The target is a zinc-ribbon 15 domain-containing protein from Devosia.

Target sequence: MPSPYRGEMPYPGKEWTLRHAAEDGQIVICKCNLCKREVRYLAADLLPFLHPDRDALEPPFACSRCGNANWVRVTLTYPTSWDFGVMVIRRPGAVKQVQTWKWVKLGE

Starting nanobody, numbered sequentially along the chain: QVQLQESGGGLVQAGGSLRLSCAASGSTISGVTMGWYRQAPGKQREFVAISDRRGTYYAGSVKGRFTISRDNAKNTVYLQMNSLEPEDTAVYYCNVFDDFDIYWGQGTQVTVSA

Backbone model:
């Protein structure tokens, strides 16, 4: 089965963890090769949401728009001087309240 | 669109147990990272437990006492909380990291009395 990420086997116990990527200032790039969505994160911004000792190259999620094919690839990069002011990344923003609705039978 | 609904919170005496549930709709939870977090008044939301396709992970303060599990057929993740202590008092939230985004439930209150 071909691996779409930087050639590493999906073998547990790899030493390059999310913590290592965060300490090194790496950018985590998640791309779905089927639906073409791509998002870049600071590795440090992922630490609150993912265990820091997980394999940094393991995809943290599936792309549900692609059905059961999970082609999310993770690559890691270091920012360069050419990236500042140019590379677009996603960072945690405000959490806001959204009014939800529930379906009920009339009279309940 | 992914929606999450927590349930199972309440008031319990120290040493007691509770099981929280988080039912997901709008996407299947199979193969995605889901987690439990908690926030006590005046504190930041903190990690409790994560379940993903390779296994489960726990914060050190809850390891051995709390167990995250999932039932993919019911599209639900659970948090079994045993040996509860007053320090476990918080609003507990579930989340899912899916489709490049993080979706949160509304939370369920857990209160552990001395």
């Amino acid at each position: 089965m071909p691996s779409p990420y930087r050639g590493e086997m999906p073998y547990p116990g790899k030493e390059w963890t999310l913590r290592h990527a965060a300490e090194d200032g790496q950018i985590v790039i998640c791309k779905c090769n089927l639906c073409k969505r791509e998002v870049r994160y600071l590795a440090a911004d992922l630490l609150p949401f993912l265990h820091p000792d997980r394999d940094a190259l393991e995809p943290p999620f599936a792309c549900s728009r692609c059905g059961n094919a999970n082609w999310v690839r993770v690559t890691l990069t270091y920012p360069t001087s050419w990236d500042f002011g140019v590379m677009v990344i996603r960072r945690p923003g405000a959490v806001k309240q959204v009014q939800t609705w529930k379906w009920v039978k009339l009279g309940e | 669109q992914v929606q999450l609904q927590e349930s199972g919170g309440g008031l319990v005496q120290a040493g007691g147990s509770l099981r929280l549930s988080c039912a997901a709709s709008g996407s299947t939870i199979s193969g995605v990272t889901m987690g439990w977090y908690r926030q006590a008044p005046g504190k930041q939301r903190e990690f409790v437990a994560i379940s993903d396709r390779r296994g489960t992970y726990y914060a050190g303060s809850v390891k051995g006492r709390f167990t995250i599990s999932r039932d993919n057929a019911k599209n639900t993740v659970y948090l079994q909380m045993n040996s509860l202590e007053p320090e476990d008092t918080a609003v507990y939230y579930c989340n899912v990291f899916d489709d490049f985004d993080i979706y949160w439930g509304q939370g369920t209150q857990v209160t552990v009395s001395a």

All structures and binding effects described here are computed predictions, not experimental measurements.

## Step 1: F97V

With F97V, predicted engagement of the target wanes sharply. In the parent, the best design so far, F97 of CDR3 rests against target Y41, L46, L50 and F61. Valine is hydrophobic too, but probably cannot fill the same space, and the variant has no reliable placement.

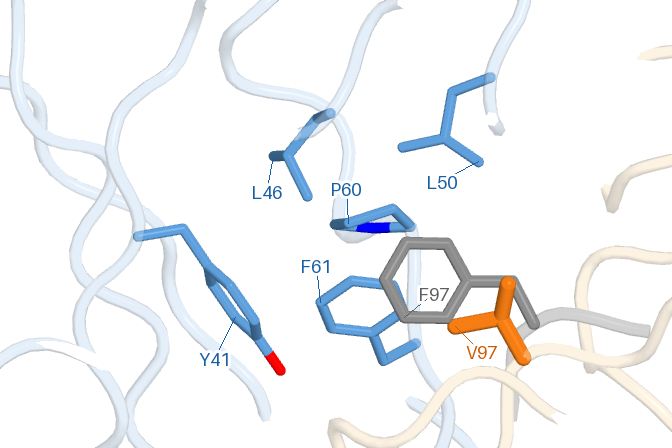
F97V near target Y41, L46, L50 and F61, with the old side chain gray, the new one orange and target residues blue. Dashes in these pictures mark polar contacts in a single prediction; the text counts only contacts that most of the models share.

## Step 2: I50L

The I50L variant is predicted to bind as tightly as the parent. At this CDR2 position, either isomer touches target L50. Binder T33 loses a hydrogen bond to the target P60 backbone, and binder R54 a salt bridge to target E58, at no evident cost. The parent keeps I50.

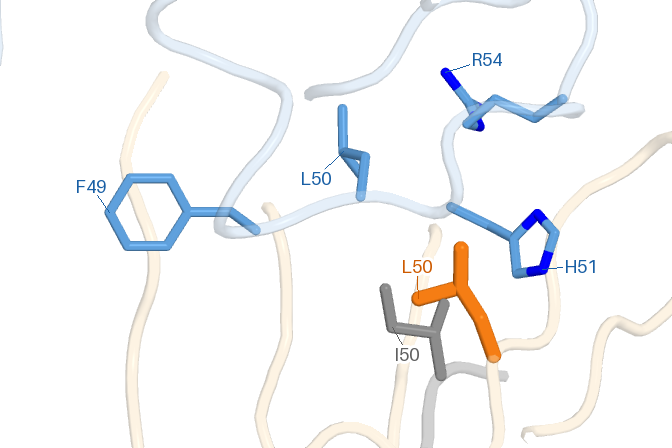
I50L near target F49, L50, H51 and R54.

## Step 3: F100L

The prediction classes F100L as affinity-lowering. F100 of CDR3 nestles among target C30, R37, V39, F61 and C63, while its backbone hydrogen-bonds to Y41 and R90. The leucine variant's position is uncertain; a branched chain may substitute poorly for the flat ring.

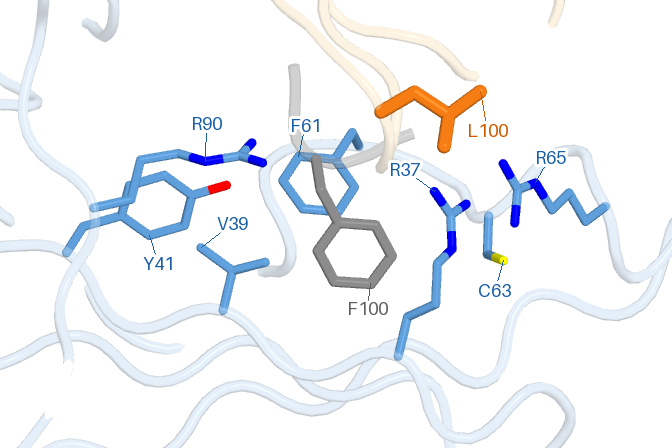
F100L laid onto the parent's pose, near target R37, V39, F61 and C63.

## Step 4: Y57D

The Y57D variant is expected to bind less avidly than the parent. Y57 of CDR2 lies against target H51. A short, charged aspartate presumably cannot replace that broad surface, though no dependable pose shows where it goes.

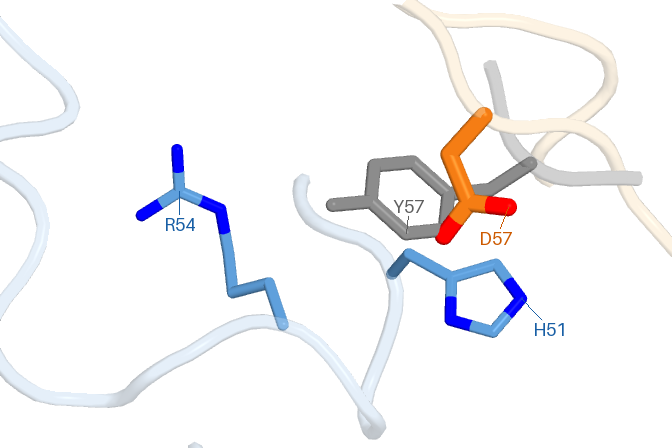
Y57D near target H51 and R54.

## Step 5: F97T

With F97T, modelled engagement falls steeply. Threonine is about the size of valine and would bring a hydroxyl to the largely nonpolar patch of target Y41, L46, L50 and F61. The binding geometry is unresolved, consistent with a need for the ring.

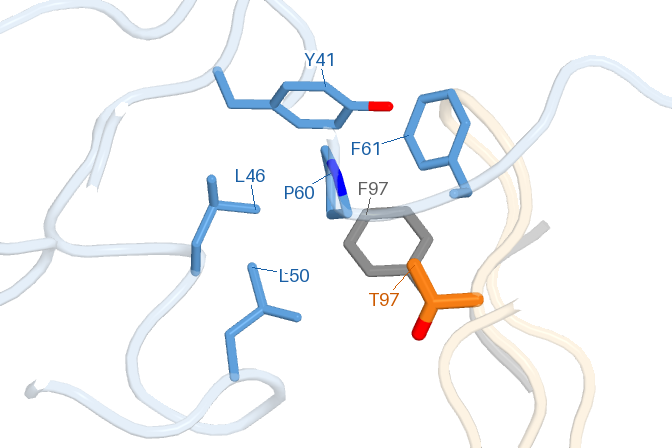
F97T laid onto the parent's pose, near target Y41, L46, L50 and F61.

## Step 6: F97S

The F97S variant is computed to bind far less tightly than the parent. Serine is smaller still and would probably leave the same patch uncovered. Again, no trustworthy arrangement emerges.

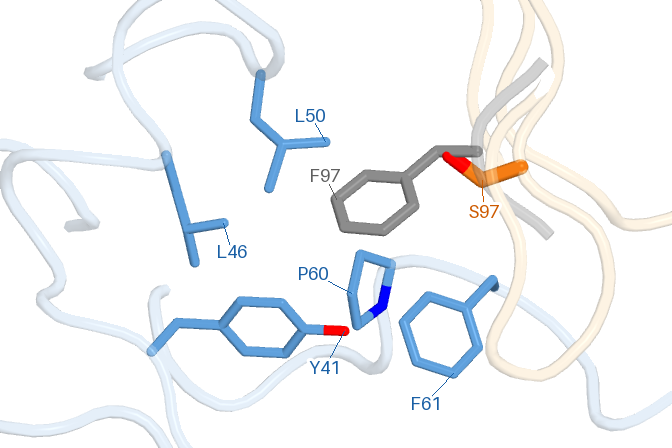
F97S laid onto the parent's pose, near target Y41, L46, L50 and F61.

## Step 7: R54N

R54N is predicted to enhance affinity, and the variant becomes the parent. In CDR2, the arginine's packing and salt bridge with target E58 give way to a hydrogen bond with the same residue.

Elsewhere, binder I50 reaches target F49, the binder T56 backbone hydrogen-bonds to target H51, and binder D98 hydrogen-bonds to the target A62 backbone. Binder T33 loses its bond to P60. Binder R53 already pairs with E58, so a second arginine may be unnecessary, and a shorter side chain may let the nanobody settle better.

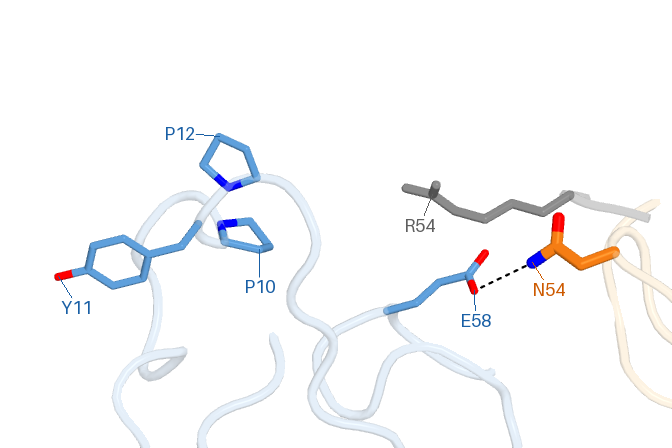
R54N near target P10, Y11, P12 and E58.

## Step 8: F97G

The F97G variant is expected to bind far less avidly than the new parent. Here the ring touches target F49 as well as Y41, L46, L50 and F61. Glycine removes the whole side chain, probably leaving a cavity, and the complex cannot be modelled with confidence.

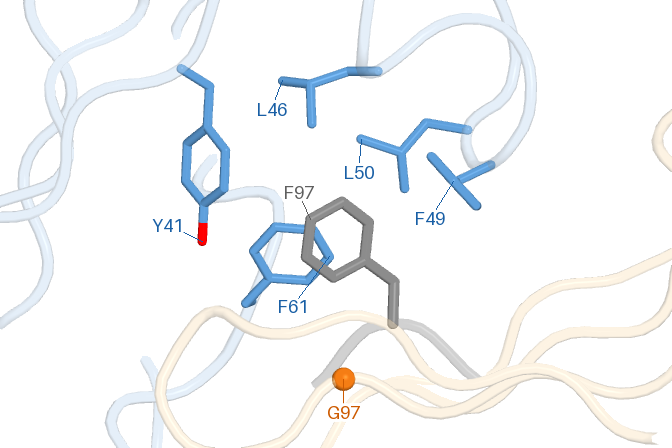
F97G near target Y41, L46, F49, L50 and F61.

## Step 9: G31N

With G31N, predicted engagement intensifies, and the mutation joins R54N in the parent. G31 of CDR1 has no stable contact, and the asparagine only grazes target P60 and F61, while binder F97 loses touch with target F49. These contacts do not explain the gain. Replacing a flexible glycine might steady the loop.

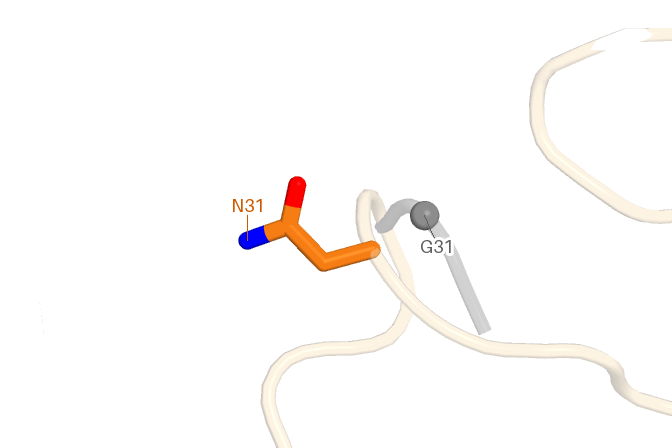
G31N, with no target residue close enough to be drawn.

## Step 10: D101E

The D101E variant is modelled as binding about as tightly as the parent. D101 of CDR3 only brushes target Y41 and R90, whereas the longer glutamate forms a salt bridge with R90. The cost of shedding water and fixing flexible side chains may cancel that attraction. D101 stays.

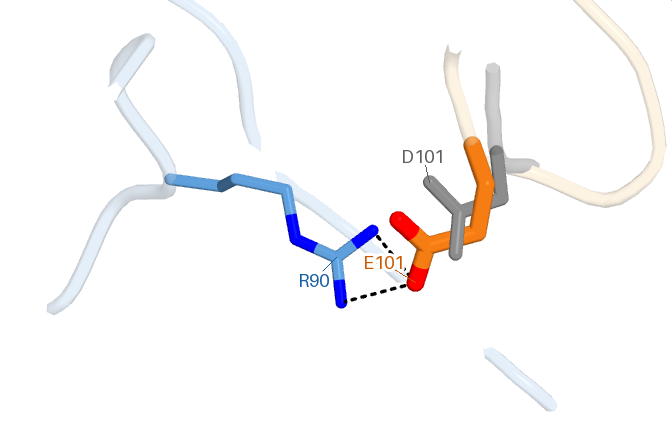
D101E near target R90.

## Step 11: I50L

On the current parent, I50L is predicted to preserve affinity. Isoleucine touches target F49, L50 and H51; leucine keeps the last two, and binder Q3 picks up a contact with target T100. As in step 2, the site seems to accept either shape, and I50 is retained.

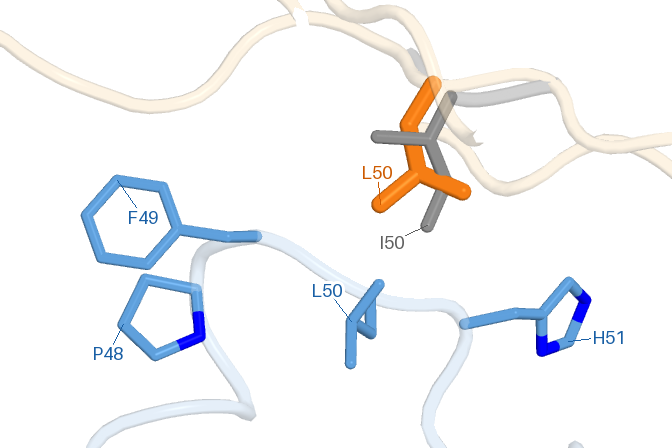
I50L near target P48, F49, L50 and H51.

## Step 12: D99G

The D99G variant is expected to bind much less avidly than the parent. D99 of CDR3 forms a salt bridge with target R37, touches S64 and hydrogen-bonds to both its side chain and backbone. It also makes a backbone-to-backbone bond with target A62. Glycine removes the carboxylate and may loosen the loop, which would explain why no convincing pose remains.

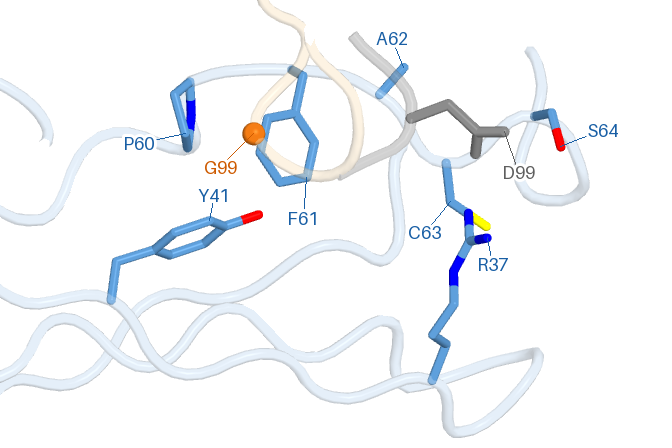
D99G laid onto the parent's pose, near target R37, A62 and S64.

## Step 13: T56V

With T56V, computed engagement is essentially unchanged. This CDR2 residue hydrogen-bonds to target H51 through its backbone, which valine does equally well, so the hydroxyl appears dispensable. Binder D101 gains a salt bridge to target R90, a pairing that again comes without a net benefit. The parent keeps T56.

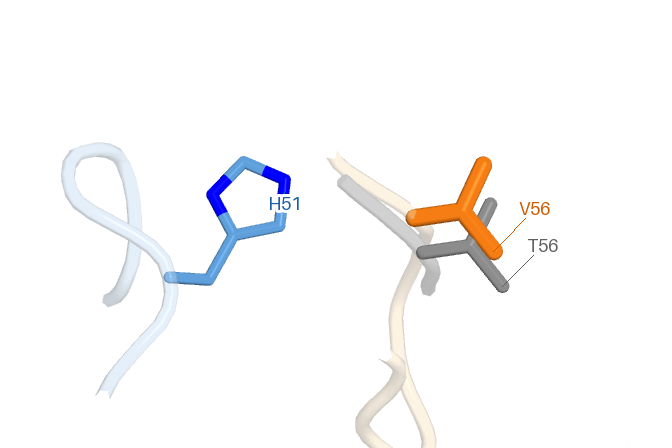
T56V near target H51.

## Step 14: F97W

The F97W variant is predicted to bind far less tightly than the parent and cannot be placed reliably. Tryptophan is aromatic, but may be too bulky for the space among target Y41, L46, L50 and F61. Since smaller residues also fare badly, the site appears to select for phenylalanine's size and shape.

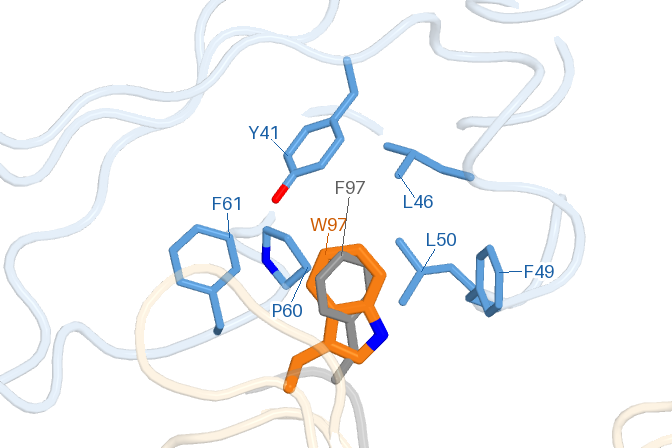
F97W near target Y41, L46, L50 and F61.

## Step 15: F100R

F100R is predicted to lower affinity. Arginine gives up the ring's contacts with target C30, R37, V39, F61 and C63 and lies against S64, keeping the backbone bond to R90 but not to Y41.

The nanobody shifts: its N31 and T33 gain hydrogen bonds to the target A62 and P60 backbones, respectively, while its V32, T56 and Y57 lose contacts with target F61, H51 and P52. The new bonds apparently do not make up for the vacated pocket.

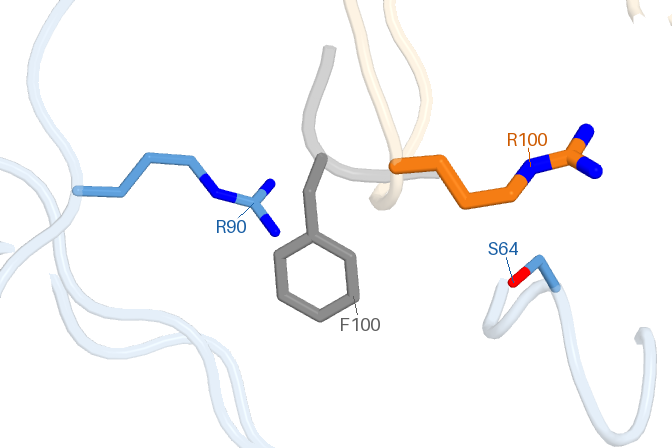
F100R near target S64 and R90, with the parent laid onto the new pose.

## Step 16: V32Y

The V32Y variant is expected to bind less avidly than the parent. V32 of CDR1 sits against target F61, and tyrosine keeps that contact while adding A62. The contacts alone do not account for the decline, though the larger ring may crowd the neighboring loops.

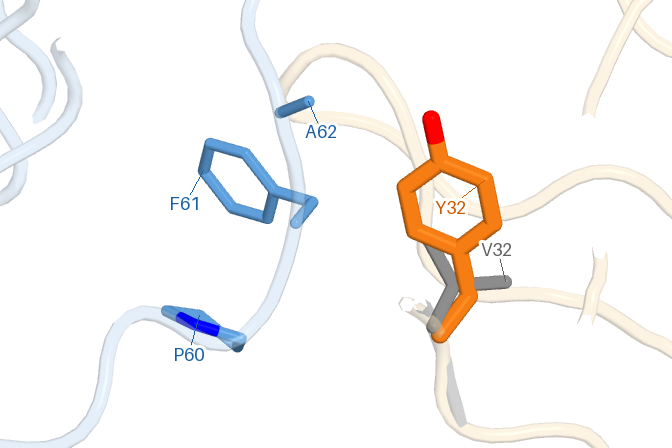
V32Y near target P60, F61 and A62.

## Step 17: F100M

With F100M, predicted engagement drops sharply. Methionine keeps both backbone bonds and the contacts with target C30 and V39, but trades R37, F61 and C63 for K31, C32 and V72.

The pose moves as well. Binder V32 slips from target F61 to A62, binder T33 leaves target L50, and binder Y37 transfers its hydrogen bond from the target P48 backbone to that of F49, against which it now rests. Like leucine and arginine, methionine seems unable to seat the binder as the rigid ring does.

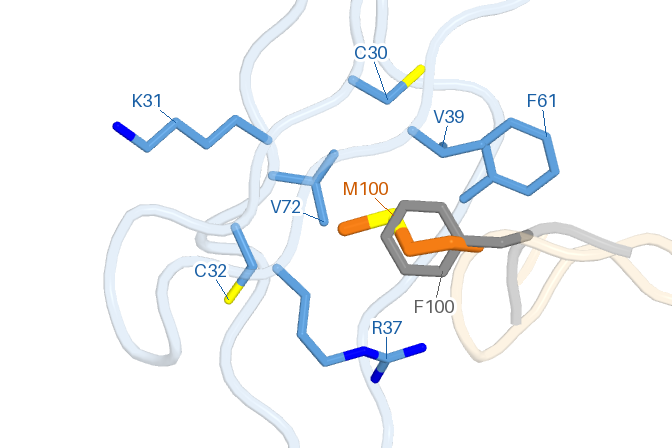
F100M near target C30, K31, C32, V39 and V72.

## Step 18: T33K

The T33K variant is computed to bind far less tightly than the parent. T33 of CDR1 fits against target L50, where a long, charged lysine is probably hard to accommodate. With no well-defined pose, that remains an inference.

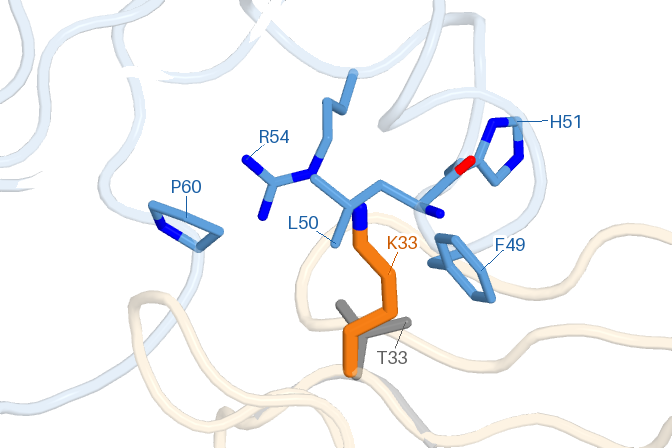
T33K laid onto the parent's pose, near target F49, L50, H51 and P60.

## What the predictions favor

The best design carries G31N and R54N. It is predicted to bind far better than the starting nanobody, with moderate confidence in the modelled interface.

Final sequence: QVQLQESGGGLVQAGGSLRLSCAASGSTISNVTMGWYRQAPGKQREFVAISDRNGTYYAGSVKGRFTISRDNAKNTVYLQMNSLEPEDTAVYYCNVFDDFDIYWGQGTQVTVSA

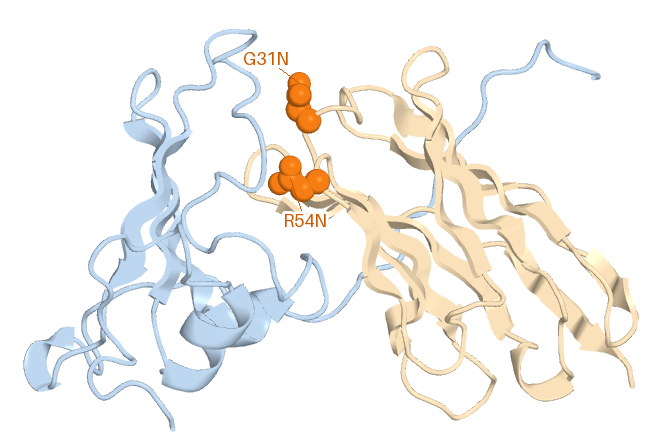
The final complex, with the target pale blue, the binder pale orange and side chains that differ from the start as orange spheres.

The predictions favor an interface anchored by three CDR3 residues. Position 97 calls for phenylalanine against target Y41, L46, L50 and F61, and position 100 for another against C30, R37, V39, F61 and C63. Between them, aspartate 99 ties target R37, A62 and S64 together.

Around this core, the models prefer compact residues at binder positions 32 and 33, tyrosine at 57 against target H51 and P52, and asparagine at 31 and 54. Binder 50 accepts isoleucine or leucine, 56 threonine or valine, and 101 either acidic residue. Binder D52 and R53 pair with target R54 and E58, and binder I102 and W104 cover target F49, but these positions are untested.

The predictions argue against replacing either phenylalanine, even with another hydrophobic residue, stripping the side chain from 99, enlarging 32 or 33, or putting aspartate at 57. An extra contact or salt bridge is not in itself a sign of tighter predicted binding.